The target is mycothiol acetyltransferase from Rhodobacterales, possibly just one domain of it.

Target sequence: MREIDEVTLRQFEARDLDWLVEAHAELYARTEGFDDSFAVLVSAILTDFVDHNDAIWERGWVAERNGWRLGSIFCVKSKDPLQAKLRLFLVQPEAQGLGLGRRLLETCMGFARDRGYAGMQLWTHESHAAACALYAAYGFELTDARPVRNFGVDLVEQTWKISF

Starting nanobody, numbered sequentially along the chain: EVQLQASGGGLVQAGGSLRLSCAASGSLSSLHVLAWYRQSPGKERELVAKSNSVSTTYADSVKGRFTISNDAAKNTVDLQMNSLKPEDTAVYYCNAVQVDRYDGPYTGDWVWGQGTQVTVSS

The predicted pose of the binder on its target:
């Protein structure tokens, strides 16, 4: 039995908010040098989701194994009602290499297809090489890249899109 | 446009208490997160506490001693600081962020208040 077969994906709930904020903040501080403003921004994004999400069109997932939360991914609406946004995609370091990223991405894309979205878009940073490789493997195309300074660091922000 | 103003700083002896207030020019309910930061001389600014509609969280260095509360009558979010230590000496800042759910990846309307000095003497 593979370790990934013990992982369950469930819907994100408000009780996960603090964990997910801290998981993002700790990972990005360690790997990218982000300052504490990232935690505040992620908290705001998740608070908006908790308060205003449309359960028909939007869903967040948390991956768990033996009571440990290992990752997340969100499908949310964009300004264009036919375009979904992928957000807050995270795989904890201890869960990397187990195919969890692929499973989360497939779940999110499957939800978007089942709801009838015509496509999906996301934003990431060039430095997230493993995620970028995964997006390309699933048919996303890089459509924009621009230098930005956020969270106390210089970054290259990328936009990726897919049509279904 | 929302504006923030931090106040309530001052000089206090170790073990004492202070209450800081972050006053908003607009409704606090339109803000997704309000946060308190501090900066000591020669150090980087650090997040002390943040509050949203779900919970409040605190830095390990202040947990159990500092508490965020909302004062709807004054339209403020306050930081109650108890059991103060000399290492809590810093300029304290509040900020807030509101996000538009349709904005791009790392956007939000950030609002910063001016700082208030807290000095804790031995």
């Amino acid at each position: 039995m593979r370790e990934i077969d013990e992982v369950t994906l469930r819907q994100f709930e408000a009780r996960d908010l603090d964990w997910l904020v801290e998981a993002h903040a700790e990972l990005y501080a360690r790997t990218e040098g982000f300052d504490d403003s990232f935690a505040v921004l992620v908290s705001a994004i998740l608070t908006d989701f908790v308060d205003h999400n449309d359960a028909i069109w939007e869903r967040g997932w948390v991956a768990e194994r033996n009571g440990w939360r290992l990752g997340s991914i969100f499908c949310v609406k964009s300004k264009d009602p036919l375009q979904a946004k992928l957000r807050l995609f995270l795989v904890q370091p201890e869960a990397q290499g187990l195919g969890l990223g692929r499973r989360l991405l497939e779940t999110c894309m499957g939800f978007a297809r089942d709801r009838g979205y015509a496509g999906m878009q996301l934003w990431t940073h060039e430095s997230h090489a493993a995620a970028c490789a995964l997006y390309a493997a699933y048919g996303f195309e890089l459509t924009d890249a621009r230098p930005v300074r956020n969270f106390g660091v210089d970054l290259v922000e990328q936009t990726w899109k897919i049509s279904f | 446009e929302v504006q923030l103003q931090a106040s309530g700083g001052g000089l206090v002896q170790a073990g004492g208490s202070l209450r800081l207030s972050c006053a908003a020019s607009g409704s606090l309910s339109s803000l997704h997160v309000l946060a308190w930061y501090r900066q000591s001389p020669g150090k980087e600014r650090e997040l002390v506490a943040k509050s949203n509609s779900v919970s409040t969280t605190y830095a390990d260095s202040v947990k159990g001693r500092f508490t965020i509360s909302n004062d709807a009558a004054k339209n403020t979010v306050d930081l109650q600081m108890n059991s103060l230590k000399p290492e809590d000496t810093a300029v304290y800042y509040c900020n807030a962020v509101q996000v538009d759910r349709y904005d791009g990846p790392y956007t939000g309307d950030w609002v910063w208040g001016q700082g208030t000095q807290v000095t804790v003497s031995s």

Every structure and binding effect described here is a computational prediction, not a measurement.

The first round swaps Val99Tyr in the nanobody's CDR3, and computed binding goes down. Valine sits against the target's Ala44, Ile45 and Asp48. Tyrosine keeps those contacts and adds a hydrogen bond to target Arg87, but binder His32 loses touch with target Thr47, and binder Arg101 with target His52. The larger ring probably displaces its neighbours. The starting design remains the reference.

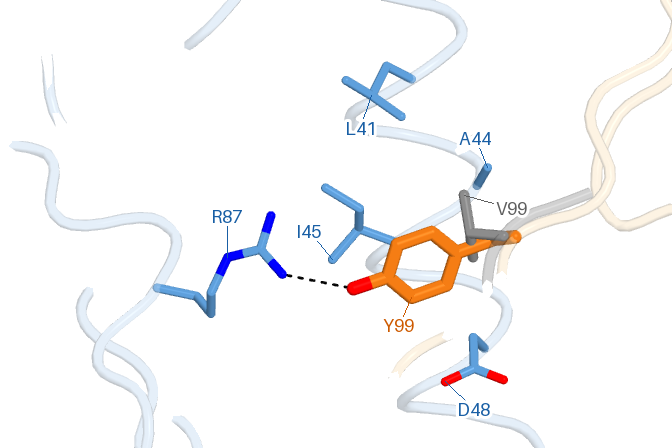
Val99Tyr by target Ala44, Ile45, Asp48 and Arg87, with the old side chain gray, the new one orange and target residues blue. Only one of the repeated predictions is pictured each time, with dashes for its possible hydrogen bonds; the discussion ignores those that don't recur across predictions.

With Pro105Gly, also in CDR3, the modelled interface improves. Proline rests on the target's Trp123 and Glu157. Glycine gives that up and makes a backbone hydrogen bond to target Arg87, while binder Val54 gains contact with target Val50. Removing the proline ring frees the backbone amide and loosens the loop, which plausibly allows the new bond. This design becomes the reference.

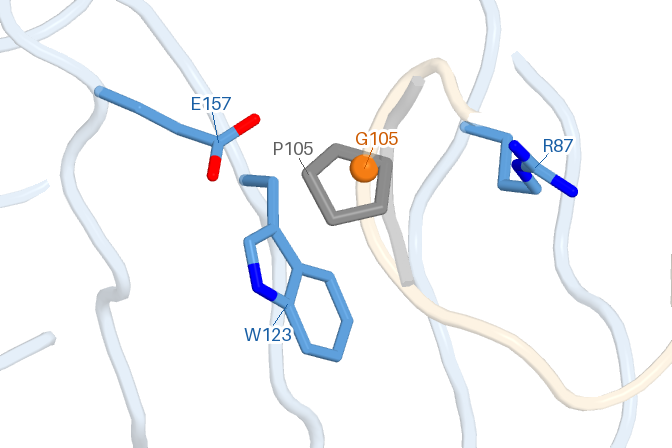
Pro105Gly with target Arg87, Trp123 and Glu157.

Ser53Pro and Ser55Pro, together in CDR2, are predicted to diminish binding sharply. The serines hydrogen-bond to the target's Asp51 and Asp18, respectively. Proline has no hydroxyl to offer and constrains the backbone, so lost bonds and a distorted loop are both possible causes. No reliable bound arrangement emerges to inspect, and both serines stay.

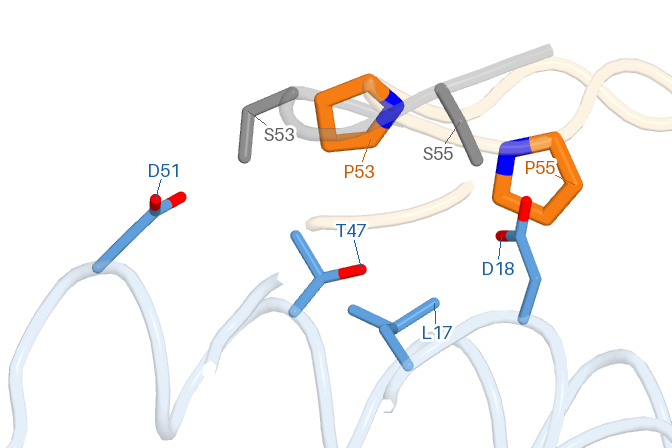
Ser53Pro and Ser55Pro near target Leu17, Asp18, Thr47 and Asp51.

Gly105Ile is inferior to the reference by the score. Isoleucine reaches the target's Trp123, but the backbone bond to target Arg87 disappears. Proline makes much the same trade, so the backbone geometry glycine allows seems worth more here than hydrophobic contact. Glycine is kept.

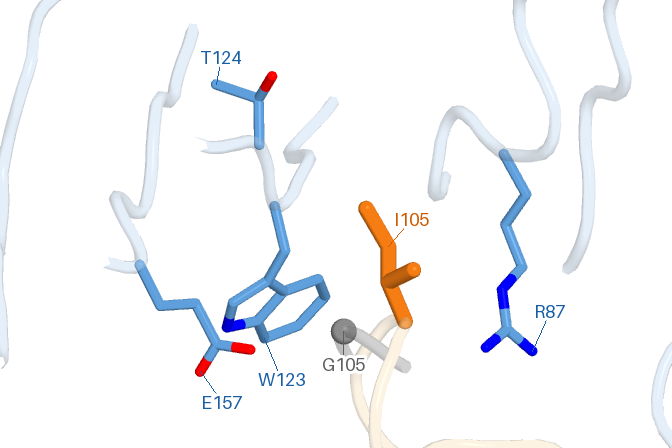
Gly105Ile among target Arg87, Trp123, Thr124 and Glu157.

Asn52Asp, in CDR2, is expected to reduce affinity. Asparagine hydrogen-bonds to the target's Ser43 and Thr47. Aspartate keeps the Ser43 bond and still touches Thr47, but no longer bonds to it. The likely cost is a negative charge placed against a helix that already carries Asp48 and Asp51. The reference stands.

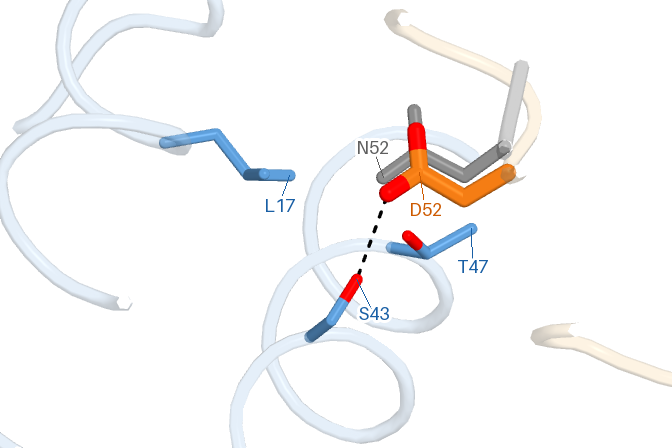
Asn52Asp beside target Leu17, Ser43 and Thr47.

The modelled interface deteriorates when Ser55Leu is paired with Gly104Lys in CDR3. Leucine replaces the hydrogen bond to target Asp18 with simple contact, a poor match for a carboxylate. Lysine leans on target Trp123, where glycine only grazes that residue and Lys85. Binder Lys50 also gains a salt bridge to target Glu22. The lost serine bond is a reasonable suspect, though the swaps are not tested separately. Neither is kept.

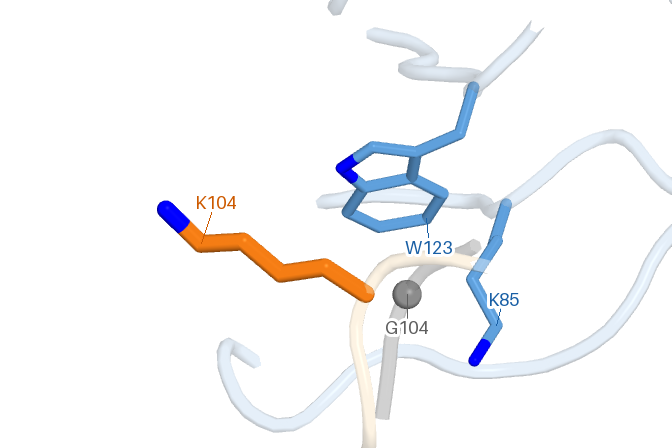
Gly104Lys next to target Lys85 and Trp123.

Next come Asn52Leu and Gly104Ala, and computed binding goes down steeply. Leucine touches target Ser43 but loses both hydrogen bonds and all contact with target Thr47. Binder Val54 slips off target Val50, although binder Val97 picks up target Ala44. Alanine, like glycine, only brushes the target's Lys85 and Trp123. That points tentatively to leucine fitting poorly against the helix, and the pair is dropped.

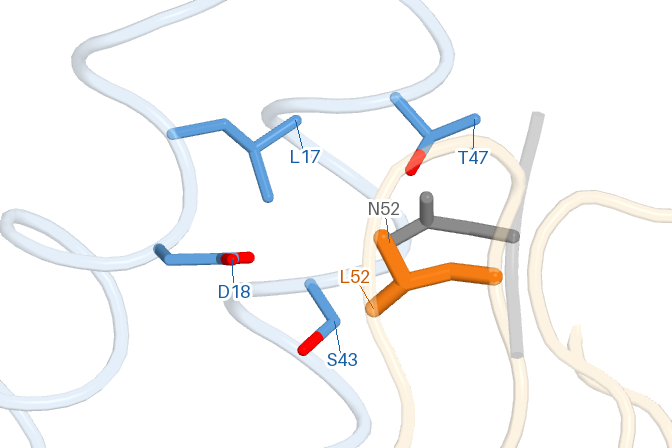
Asn52Leu with target Leu17, Asp18, Ser43 and Thr47.

Ala35Trp in CDR1 and Asp100Gly in CDR3 leave predicted binding about level. Tryptophan meets the target's Val40, just as alanine does, and finds no further partner for its bulk. Position 100 has no consistent target contact either way, while binder Arg101 loses its backbone bond to target Lys85. The reference is unchanged.

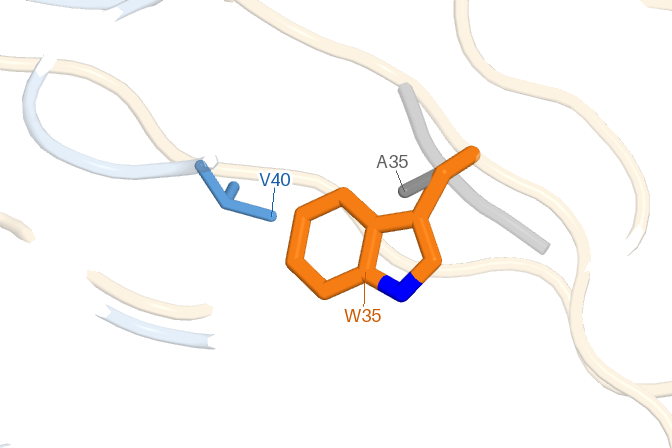
Ala35Trp against target Val40.

His32Asn in CDR1, combined with Tyr106Trp in CDR3, is predicted to boost binding. Histidine touches the target's Ala44, Thr47 and Asp48 and hydrogen-bonds to the last, whereas asparagine keeps only Ala44. Tryptophan occupies the same hydrophobic pocket as tyrosine, lined by target Phe38, Leu41, Ile45, Leu88 and Phe151. Its larger ring may fill the space better, but the contacts do not show which swap helps. Both enter the reference.

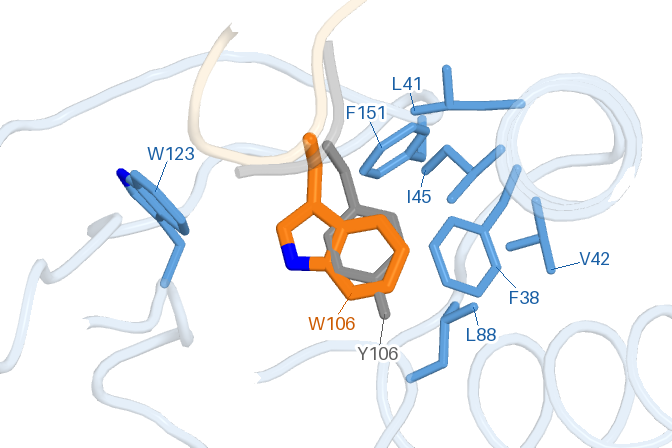
Tyr106Trp among target Phe38, Leu41, Ile45, Leu88, Trp123 and Phe151.

Gly104Pro makes no appreciable difference to computed binding. Proline settles on target Trp123, which glycine only skims, and binder Val97 gains target Val40. The loop evidently tolerates a rigid residue here, unlike at position 105, but the extra contact brings no clear return. Glycine stays.

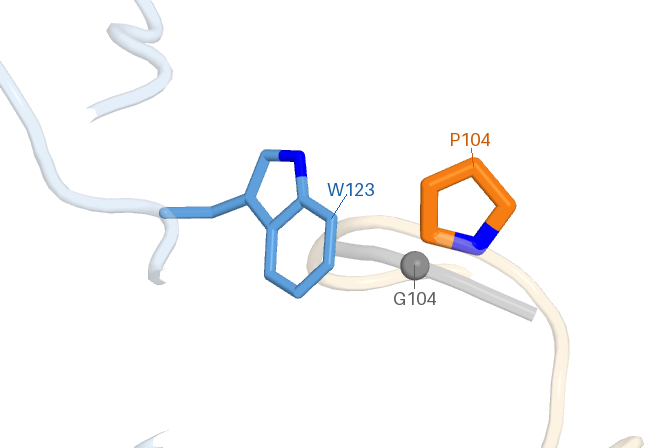
Gly104Pro beside target Trp123.

For Gly104Ala with Trp106Tyr, the score is roughly even with the reference. Alanine adds contact with target Trp123. Tyrosine holds the target's Phe38, Leu41 and Phe151 but lets go of Ile45 and Leu88. A gain may be offsetting a loss, or both effects may be small, so tryptophan cannot be given sole credit for the earlier improvement. Neither swap is carried forward.

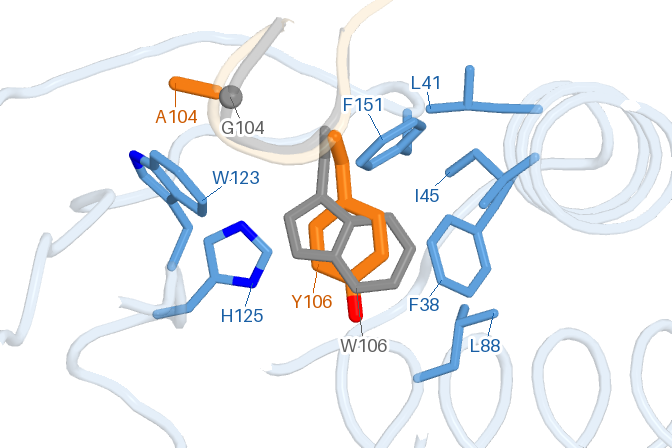
Trp106Tyr and Gly104Ala with target Phe38, Leu41, Ile45, Leu88, Trp123 and Phe151.

Ser55Met plus Gly105Ile is expected to reduce affinity greatly. Methionine lies against target Asp18 without serine's hydrogen bond, and isoleucine again trades the bond to target Arg87 for contact with Trp123. Binder Ala35 and Val54 lose the target's Val40 and Val50, respectively, while binder Val97 gains Ala44. Isoleucine is already unfavourable alone, and removing a polar anchor in another loop probably compounds the damage. The reference holds.

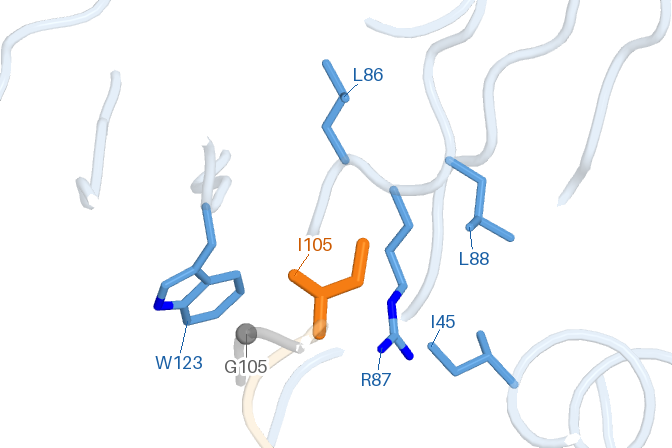
Gly105Ile near target Ile45, Arg87, Leu88 and Trp123.

Computed binding goes up with Leu31Phe in CDR1 and Asn52Thr in CDR2. Position 31 has no lasting target contact before or after. Threonine stays against target Thr47 but makes neither of asparagine's hydrogen bonds, and binder Lys50 now bonds to target Ser43. Contact with target Val40 is gained by binder Val97 and lost by Ala35. Asparagine's bonds therefore look dispensable, and a compact, neutral residue touching Thr47 may be what matters, though an indirect effect of phenylalanine is possible. This is the new reference.

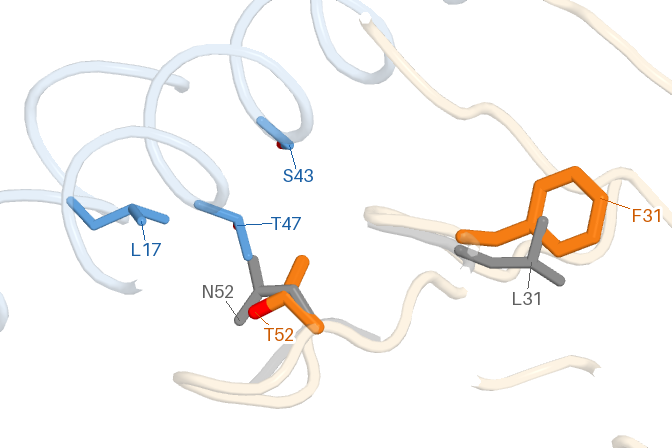
Asn52Thr and Leu31Phe, shown with target Leu17, Ser43 and Thr47.

Arg101Phe in CDR3, together with Gly104Ala, is predicted to diminish binding. Arginine forms salt bridges with the target's Asp48 and Glu58, touches His52 and bonds through its backbone to Lys85. Phenylalanine touches the first three but cannot pair with the charges, and the Lys85 bond passes to binder Tyr102. Alanine and binder Trp106 both gain contact with target Trp123. Since position 104 tolerates substitution in other rounds, the missing salt bridges are the likelier cause. Both swaps are discarded.

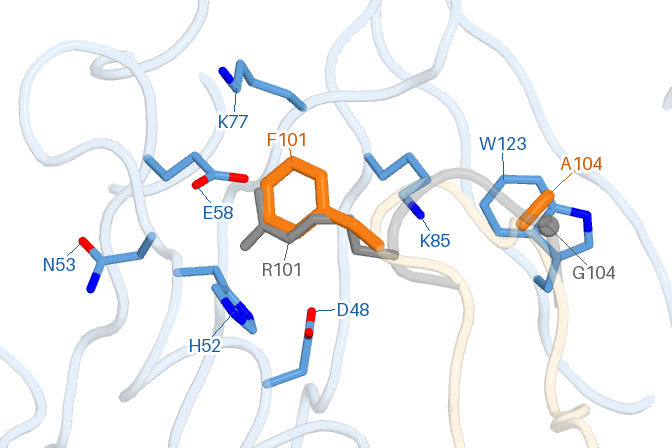
Arg101Phe and Gly104Ala with target Asp48, His52, Glu58, Lys85 and Trp123.

With Asn32Gly and Val99Thr, the modelled interface deteriorates. Glycine loses target Ala44 and only grazes Thr47. Threonine keeps the target's Ala44 and Ile45 but loses Asp48, and it puts a hydroxyl where valine has a methyl group. Both swaps thin the packing on this helix, so either could be responsible, and neither is adopted.

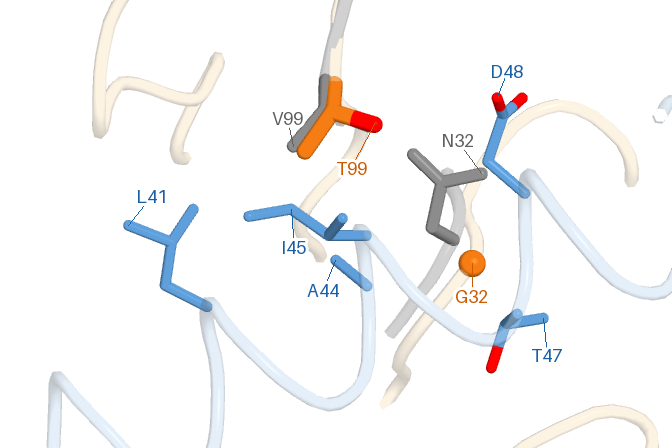
Val99Thr and Asn32Gly along target Leu41, Ala44, Ile45, Thr47 and Asp48.

The best design overall carries Leu31Phe, His32Asn, Asn52Thr, Pro105Gly and Tyr106Trp. It is far superior to the start by the score, and its interface is predicted with confidence. In that model, binder Trp106 also hydrogen-bonds to the backbone of target Trp123.

Final sequence: EVQLQASGGGLVQAGGSLRLSCAASGSLSSFNVLAWYRQSPGKERELVAKSTSVSTTYADSVKGRFTISNDAAKNTVDLQMNSLKPEDTAVYYCNAVQVDRYDGGWTGDWVWGQGTQVTVSS

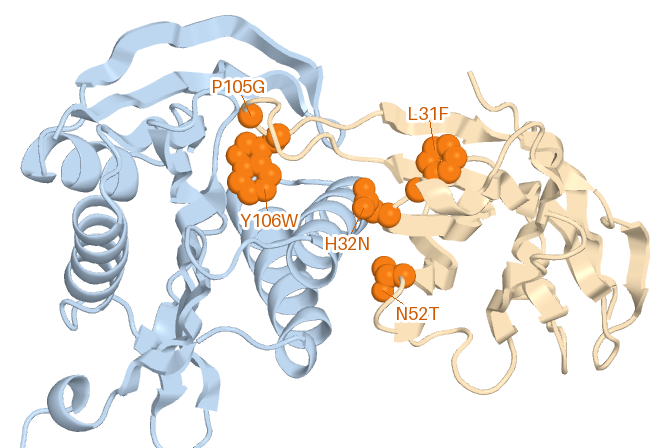
The final complex, with the target pale blue, the binder pale orange and the side chains that differ from the start as orange spheres.

For this target, the predictions favor close packing along the helix from Asp36 to His52, with polar anchors around it. Binder Val33, Leu47, Val97 and Trp110 cover the area around target Val40. Binder position 99 seems best as a compact hydrophobe such as valine, and 106 as an aromatic, tryptophan or tyrosine, in the pocket by target Phe38 and Phe151.

The target's acidic residues appear to want complementary partners: binder Arg101 for Asp48 and Glu58, Ser53 for Asp51, and Ser55 for Asp18. Binder position 52 suits a small, neutral polar residue against target Thr47. Glycine is preferred at 105, where its backbone reaches target Arg87, while 104 is more forgiving.

The models argue against prolines at binder positions 53 and 55 together, hydrophobic replacements for Ser55 or Arg101, aspartate or leucine at 52, tyrosine at 99, and proline or isoleucine at 105. They also give little reason to chase contact with target Trp123, especially at the cost of the bond to Arg87.